# Substitutions in a nanobody against the quinol monooxygenase YgiN

Target, YgiN from Fodinibius: MKNSDLVIMTTAEAKPGKQKTVQQALRDVAKAARSQSGCIEYNVFRSAENPAVTVNFERWGSKEERDTFLASEDVKKFASAVSDGFVESPQPVSYEILEEA

Starting binder, a nanobody (VHH) of 119 residues: QLQLQESGPGLVKPSETLSLTCTVSGGSVKGLYLYWGWIRQPPGKGLEWIGHIFNPNTTEYEPSLENRVTISVDTSKNQFSLKLSSVTAADTAVYYCARGKTADYYDHRGQGTLVTVSS

Here is the predicted structure of the unmutated complex.
């Protein structure tokens, strides 16, 4: 993992009755992301303790490349498929590698 | 609870640029898969869609306004904005900012702000 990589983690919680739809859409968008230029890593994890909760782990070569993916028709399809399916809109959080310079 | 509040000048001269800001509280403009939009209601007419921004970098505008409109996001202030250039009296309206979870439906809307275009 390079220090210059963009690392994003996003926690999401599906509404009751929406888990199947949301989690299928999350798998689909992850597959689309992995085919994009600049996507180094894109994984979706489901909480073992609460199956409605997922975490997306993303690693991108640059913010610009991730922003291009987020603007894509694949992401618009995902947003439509999960419409009102989250307890709250997922908030992306940026991370840096905790290593010495 | 999400709240949206429009702000900006209520009077704009013809040919100048209308500039409005929507301040978001109880939510975040950084939230994914959300549409941040502007709509307006001219006097005596129905609501008209102006445009929206999706995932900070994707804008879609009403085709008749496309060449005059810019919508942008300021994540540091948790705001999004509207600029409408070259205004005429036809642009006089109550302007609303709004949030949606799909491209065609807003589930939250501000109180609105009247902008009058007059000499």
């Amino acid at each position: 993992m390079k220090n210059s990589d963009l690392v994003i983690m996003t926690t999401a919680e599906a509404k009751p009755g929406k888990q199947k739809t949301v989690q299928q859409a999350l798998r689909d968008v992850a597959k689309a992301a992995r085919s994009q230029s600049g996507c180094i890593e894109y994984n979706v994890f489901r909480s073992a303790e609460n199956p409605a909760v997922t975490v997306n782990f993303e690693r991108w070569g640059s913010k610009e490349e991730r922003d291009t993916f987020l603007a894509s028709e694949d992401v618009k399809k995902f947003a439509s498929a999960v419409s009102d399916g989250f307890v709250e809109s997922p908030q992306p959080v940026s991370y840096e590698i905790l290593e010495e310079a | 609870q999400l709240q949206l509040q429009e702000s900006g000048p209520g009077l704009v001269k013809p040919s100048e640029t209308l500039s409005l800001t929507c301040t978001v509280s109880g939510g975040s403009v950084k939230g994914l898969y959300l549409y941040w939009g502007w709509i307006r209601q001219p006097p005596g007419k129905g609501l008209e869609w102006i445009g929206h921004i999706f995932n900070p970098n994707t804008t879609e505008y009403e085709p008749s306004l496309e060449n005059r409109v810019t919508i942008s996001v300021d994540t540091s202030k948790n705001q999004f904005s509207l600029k409408l250039s070259s205004v005429t009296a036809a642009d006089t309206a109550v302007y609303y900012c709004a949030r949606g979870k799909t491209a065609d439906y807003y589930d939250h809307r501000g109180q609105g702000t009247l902008v009058t275009v007059s000499s």

Residues are numbered sequentially along each chain, without an antibody numbering scheme. Binding was never measured; all structures and outcomes came from computational prediction.

## The site

The site combined a helical surface of the target, including D67, L70, A71, V75, K76 and A79, with loop residues from S83 to P92.

In the binder's CDR1, L32 made a backbone-to-backbone hydrogen bond with target P90, while Y33 lay against target V75, F78, A79, F86 and P90. CDR2 met the helical surface through F54, N55, N57 and E60. From CDR3, K101 reached target D84.

Each trial made one substitution in the reference, the best design up to that point.

## Trial 1: Y35R

With Y35R, the modelled complex seemed more loosely bound. Y35 in CDR1 had only grazed target K76, and the variant could not be placed reliably on the target. A positive charge near that lysine may have been unfavorable, or the tyrosine may have supported the binder's own structure.

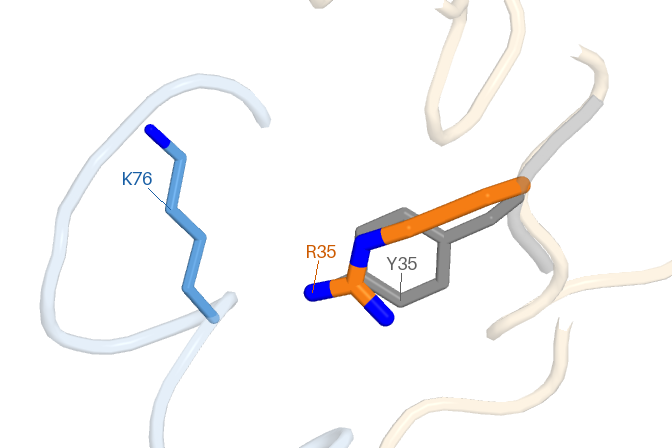
Y35R beside target K76, with the old side chain gray, the new one orange and target residues blue. In every panel, a dashed line is a polar contact in that particular model; the description keeps to bonds found in a majority of the models.

## Trial 2: L32F

Following L32F, predicted binding was reduced. Besides its backbone hydrogen bond, binder L32 had rested against target P92. The variant had no dependable binding position, perhaps because the larger, rigid ring did not fit where the backbones met.

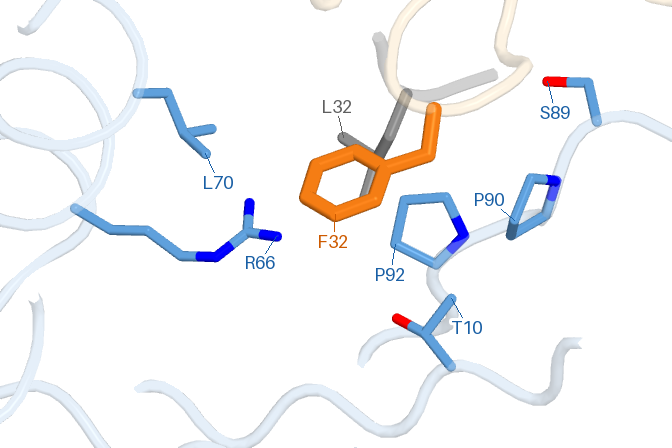
L32F with target residues including L70, P90 and P92.

## Trial 3: T102S

Once T102S was introduced, the binder was predicted to be neither tighter nor weaker. This CDR3 residue exchanged a faint contact with target S83 for one with S80, so the threonine's methyl group apparently contributed little here. T102 was retained.

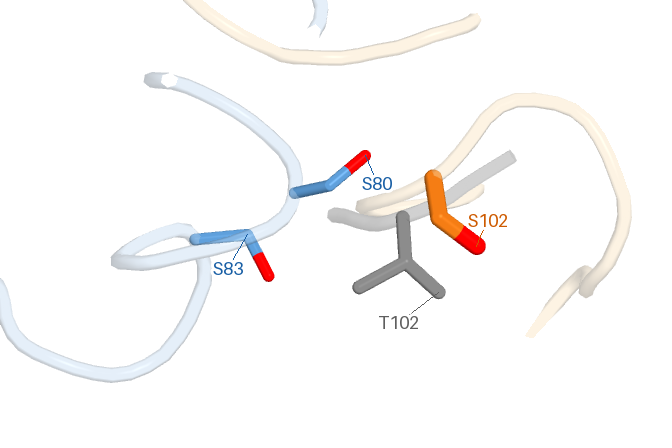
T102S with target S80 and S83.

## Trial 4: F54D

The F54D change hurt predicted binding. The binder's ring had covered target V75, K76 and A79, and the variant yielded no trustworthy arrangement. A small charged side chain was probably a poor cover for this largely nonpolar patch, even with a lysine nearby.

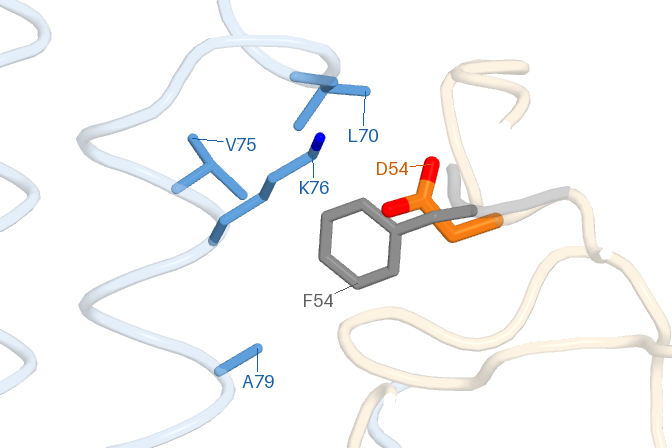
F54D, overlaid on the reference pose, with target L70, V75, K76 and A79.

## Trial 5: K30L

When K30L was made, computed recognition of the target continued unaltered. The CDR1 lysine had brushed target Q91 and P92, and leucine brushed P90 and P92. Neither seemed to engage enough surface to matter, and K30 stayed.

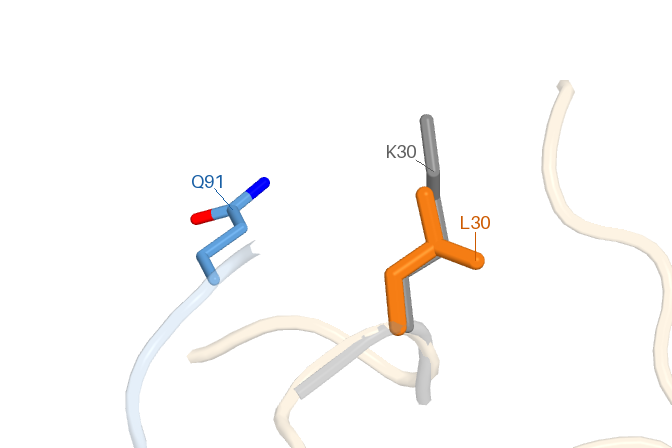
K30L with target Q91.

## Trial 6: G31Y

With G31Y, the predicted complex appeared looser. Binder G31 had sat at the edge of contact with target S89, P90 and Q91, and the variant's placement was uncertain. Tyrosine may have crowded that loop or disfavored a backbone shape that glycine allows.

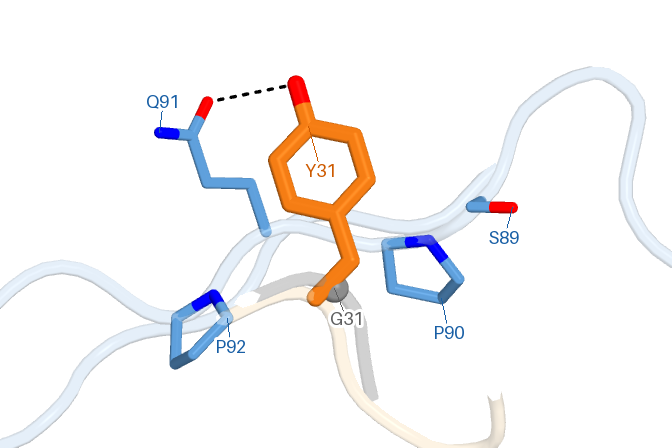
G31Y with target S89, P90, Q91 and P92.

## Trial 7: F54W

Following F54W, modelled binding was essentially unaltered. Tryptophan kept the contact with target A79, gave up V75 and K76, and hydrogen-bonded to the L70 backbone. Elsewhere, binder K101 gained a backbone hydrogen bond to target S83, while binder Y33 lost target V75. Gains and losses plausibly cancelled, and the starting design remained the reference.

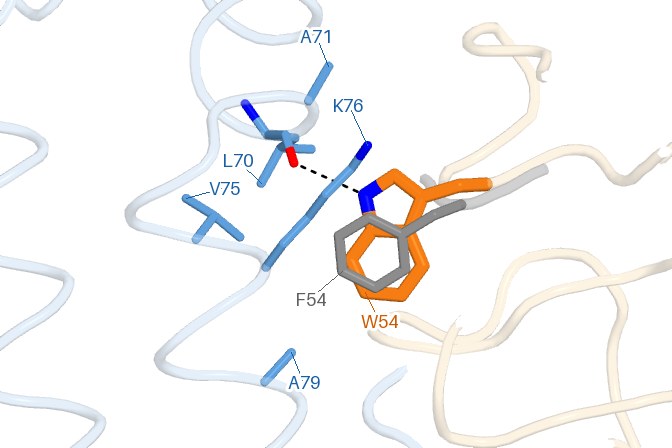
F54W with target L70, A71, V75, K76 and A79.

## Trial 8: K101Y

Once K101Y was introduced, the nanobody became a far tighter binder in the prediction. Lysine had formed a salt bridge with target D84, but also lay near the like charge of target K15. Tyrosine settled against target S83 and D84, and binder T102 came to rest on target S80. Broader packing and relief of repulsion probably outweighed the lost salt bridge. This variant became the reference.

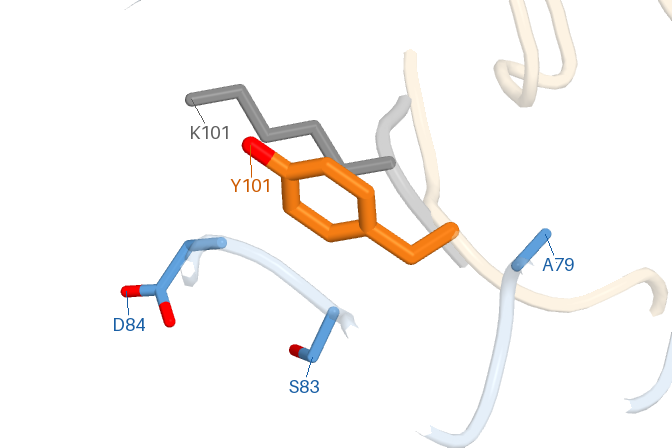
K101Y with target A79, S83 and D84.

## Trial 9: Y101I

The Y101I change hurt predicted binding severely. Whereas tyrosine had lain across target S83 and D84, the isoleucine variant could not be positioned with confidence. Hydrophobicity alone was apparently insufficient, as a shorter, branched side chain cannot offer a ring's flat face.

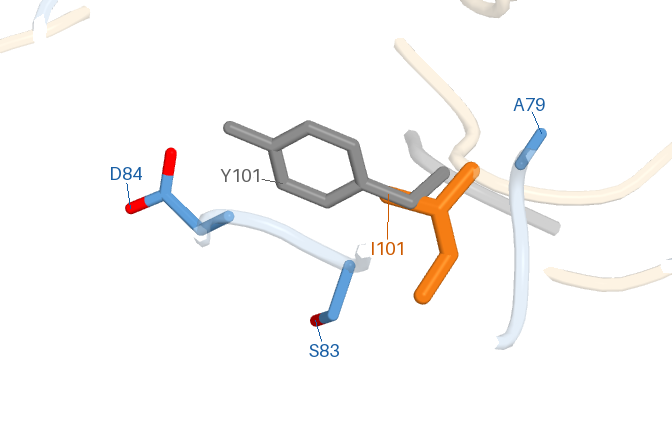
Y101I with target A79, S83 and D84.

## Trial 10: T58A

When T58A was made, predicted recognition improved. Both side chains at this CDR2 position sat against target A71, so the contacts did not explain the gain, although the smaller alanine may have fitted more easily. T58A joined K101Y in the reference.

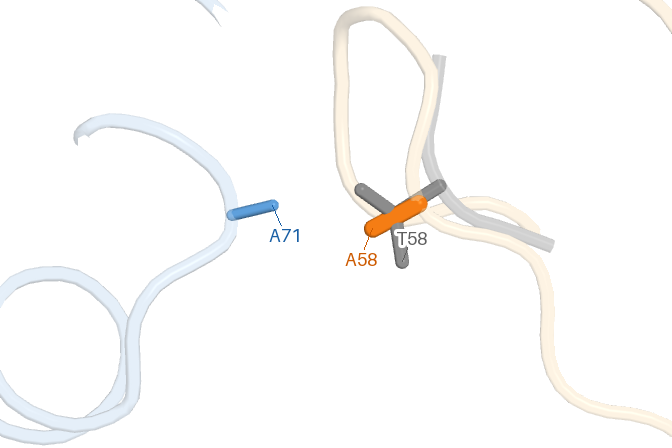
T58A with target A71.

## Trial 11: S28Q

With S28Q, the modelled complex seemed about as tightly bound. The serine's hydrogen bond to target Q91 gave way to a glancing contact, while binder N55 regained a hydrogen bond to the target L70 backbone. One may have offset the other, and S28 was kept.

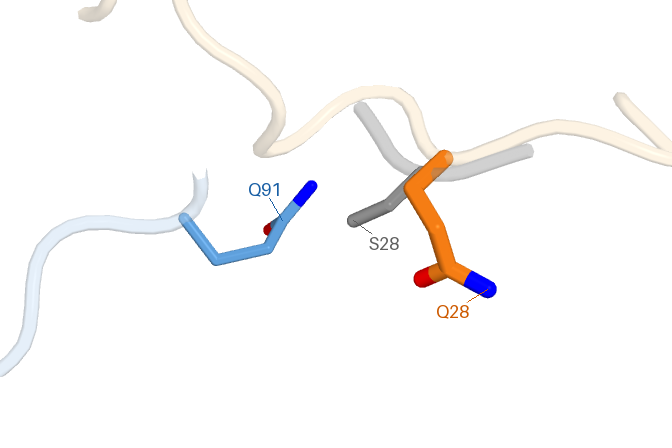
S28Q with target Q91.

## Trial 12: Y33F

Following Y33F, computed binding was reduced. In the current reference, binder Y33 touched target V75, A79, F86 and P90. Phenylalanine kept all of these and added F78, so lost packing did not account for the result. The hydroxyl group seemed to matter, though no partner for it was identified.

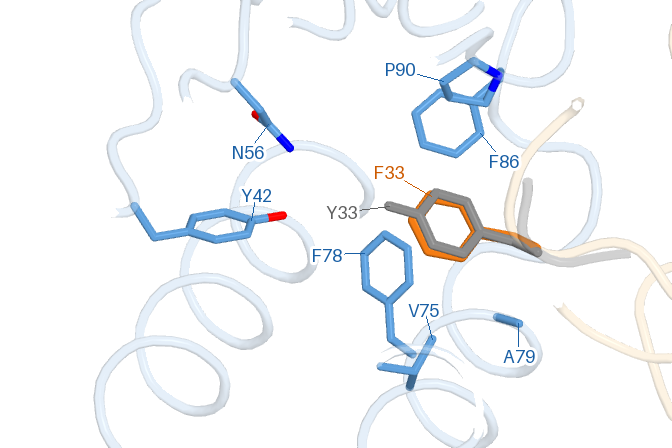
Y33F with target residues including Y42, N56, F78 and F86.

## Trial 13: Y101R

Once Y101R was introduced, the binder was predicted to be weaker. Arginine preserved the packing against target S83 and D84 and added a salt bridge to D84. As with lysine, pairing with that charge seemed less useful than presenting a neutral aromatic ring.

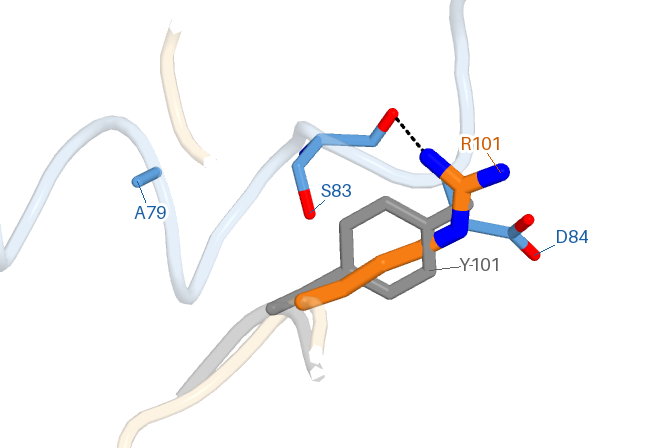
Y101R with target A79, S83 and D84.

## Trial 14: T102P

The T102P change hurt modelled binding. The residue's contact shifted from target S80 to A79. Proline restricts the backbone and lacks an amide hydrogen, so it may have strained CDR3 immediately beside Y101.

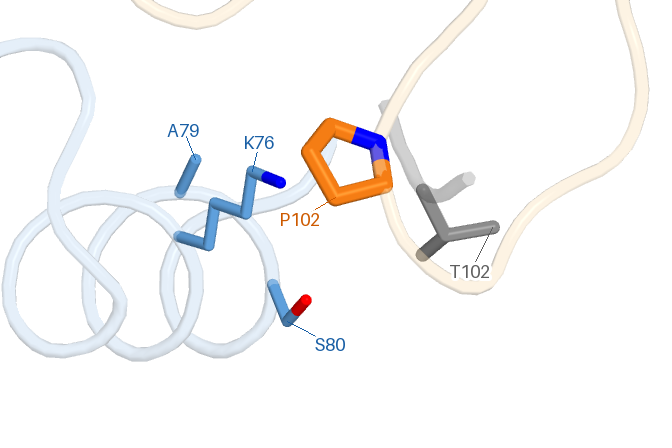
T102P with target K76, A79 and S80.

## Trial 15: L34D

When L34D was made, predicted recognition deteriorated sharply. The CDR1 leucine had leaned on target S89, and aspartate hydrogen-bonded to it instead. That bond probably could not repay the loss of nonpolar packing and the cost of drawing a carboxylate partly out of water.

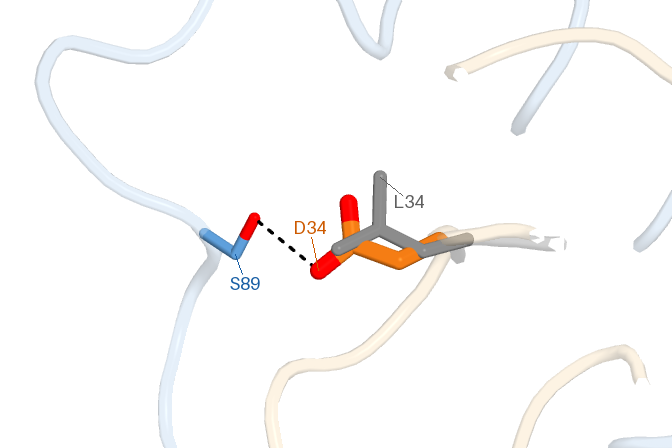
L34D with target S89.

## Trial 16: N57V

With N57V, the modelled complex seemed more tightly bound. Asparagine had hydrogen-bonded to target D67, whereas valine nestled against D67, L70 and A71. Binder N55 also gained packing with target L70 and a hydrogen bond to its backbone, while binder P56 lost contact with it. This helical patch appeared to suit a compact nonpolar group, and N57V was carried forward.

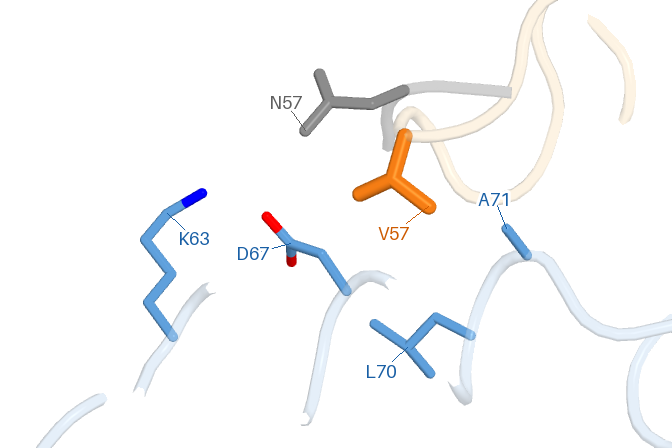
N57V with target K63, D67, L70 and A71.

## Trial 17: Y101T

Following Y101T, predicted binding was greatly reduced. Threonine still touched target S83 and made a backbone hydrogen bond to it, but no longer covered D84, and binder T102 lost target S80. Like isoleucine, it seemed too short to stand in for the ring.

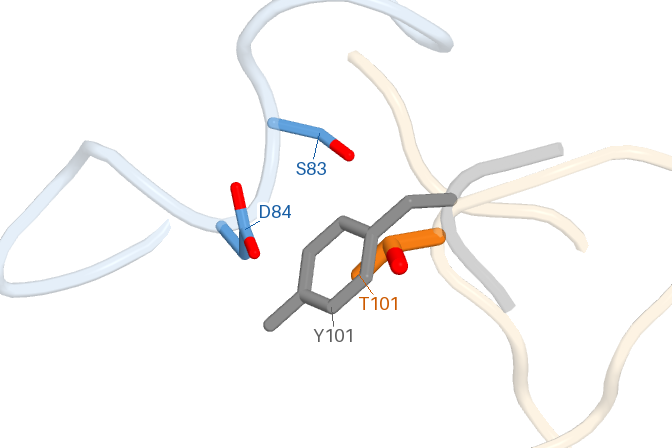
Y101T with target S83 and D84.

## Trial 18: P56N

Once P56N was introduced, the binder was predicted to be tighter. Neither residue at binder position 56 held a steady contact with the target, so the interface offered no direct explanation. Removing proline may have let CDR2 adopt a more suitable shape. The substitution was kept.

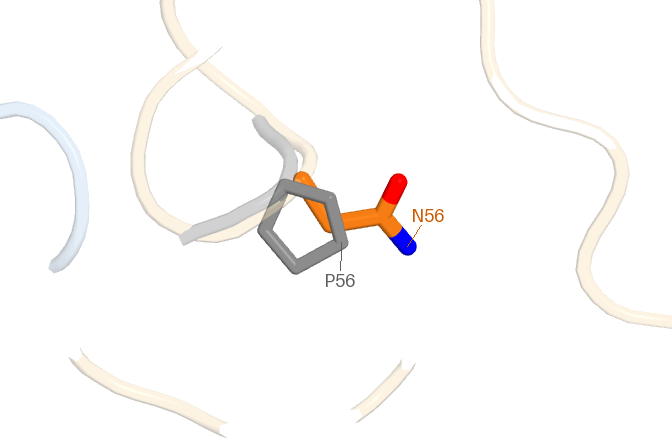
P56N, with no target residue close enough to be drawn.

## The final design

The best design overall carried P56N+N57V+T58A+K101Y: QLQLQESGPGLVKPSETLSLTCTVSGGSVKGLYLYWGWIRQPPGKGLEWIGHIFNNVATEYEPSLENRVTISVDTSKNQFSLKLSSVTAADTAVYYCARGYTADYYDHRGQGTLVTVSS

Its predicted binding was far better than that of the starting design, and its interface was modelled with confidence.

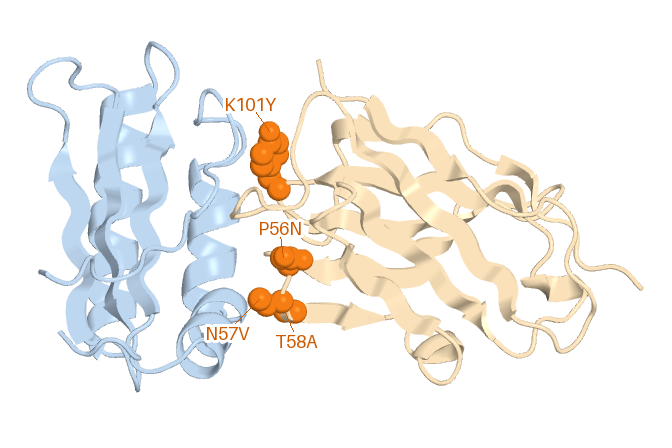
The whole final complex, with the target pale blue, the binder pale orange and the side chains of P56N+N57V+T58A+K101Y as orange spheres.

## What this target wants from a binder

The predictions favored aromatic side chains at three binder positions: Y33, with its hydroxyl, against the target's hydrophobic V75, F78, A79, F86 and P90; F54 over target V75, K76 and A79, where tryptophan did about as well; and Y101 across target S83 and D84, which gave the largest gain.

Along the target loop from S89 to P92, they favored glycine at binder position 31 and leucines at 32 and 34. Against target D67, L70 and A71, they favored the compact, nonpolar V57 and A58, alongside the hydrogen-bonding N55 and with asparagine preferred to proline at binder position 56. Binder positions 28 and 30 tolerated the substitutions tried, and 102 accepted serine in the starting design.

The changes to avoid in the binder, according to the predictions, were aspartate at 34 or 54, arginine at 35, aromatic bulk at 31 or 32, proline at 102, and positive or short branched side chains at 101. At positions 34, 57 and 101, a side chain that packed well was favored over one offering an extra hydrogen bond or salt bridge.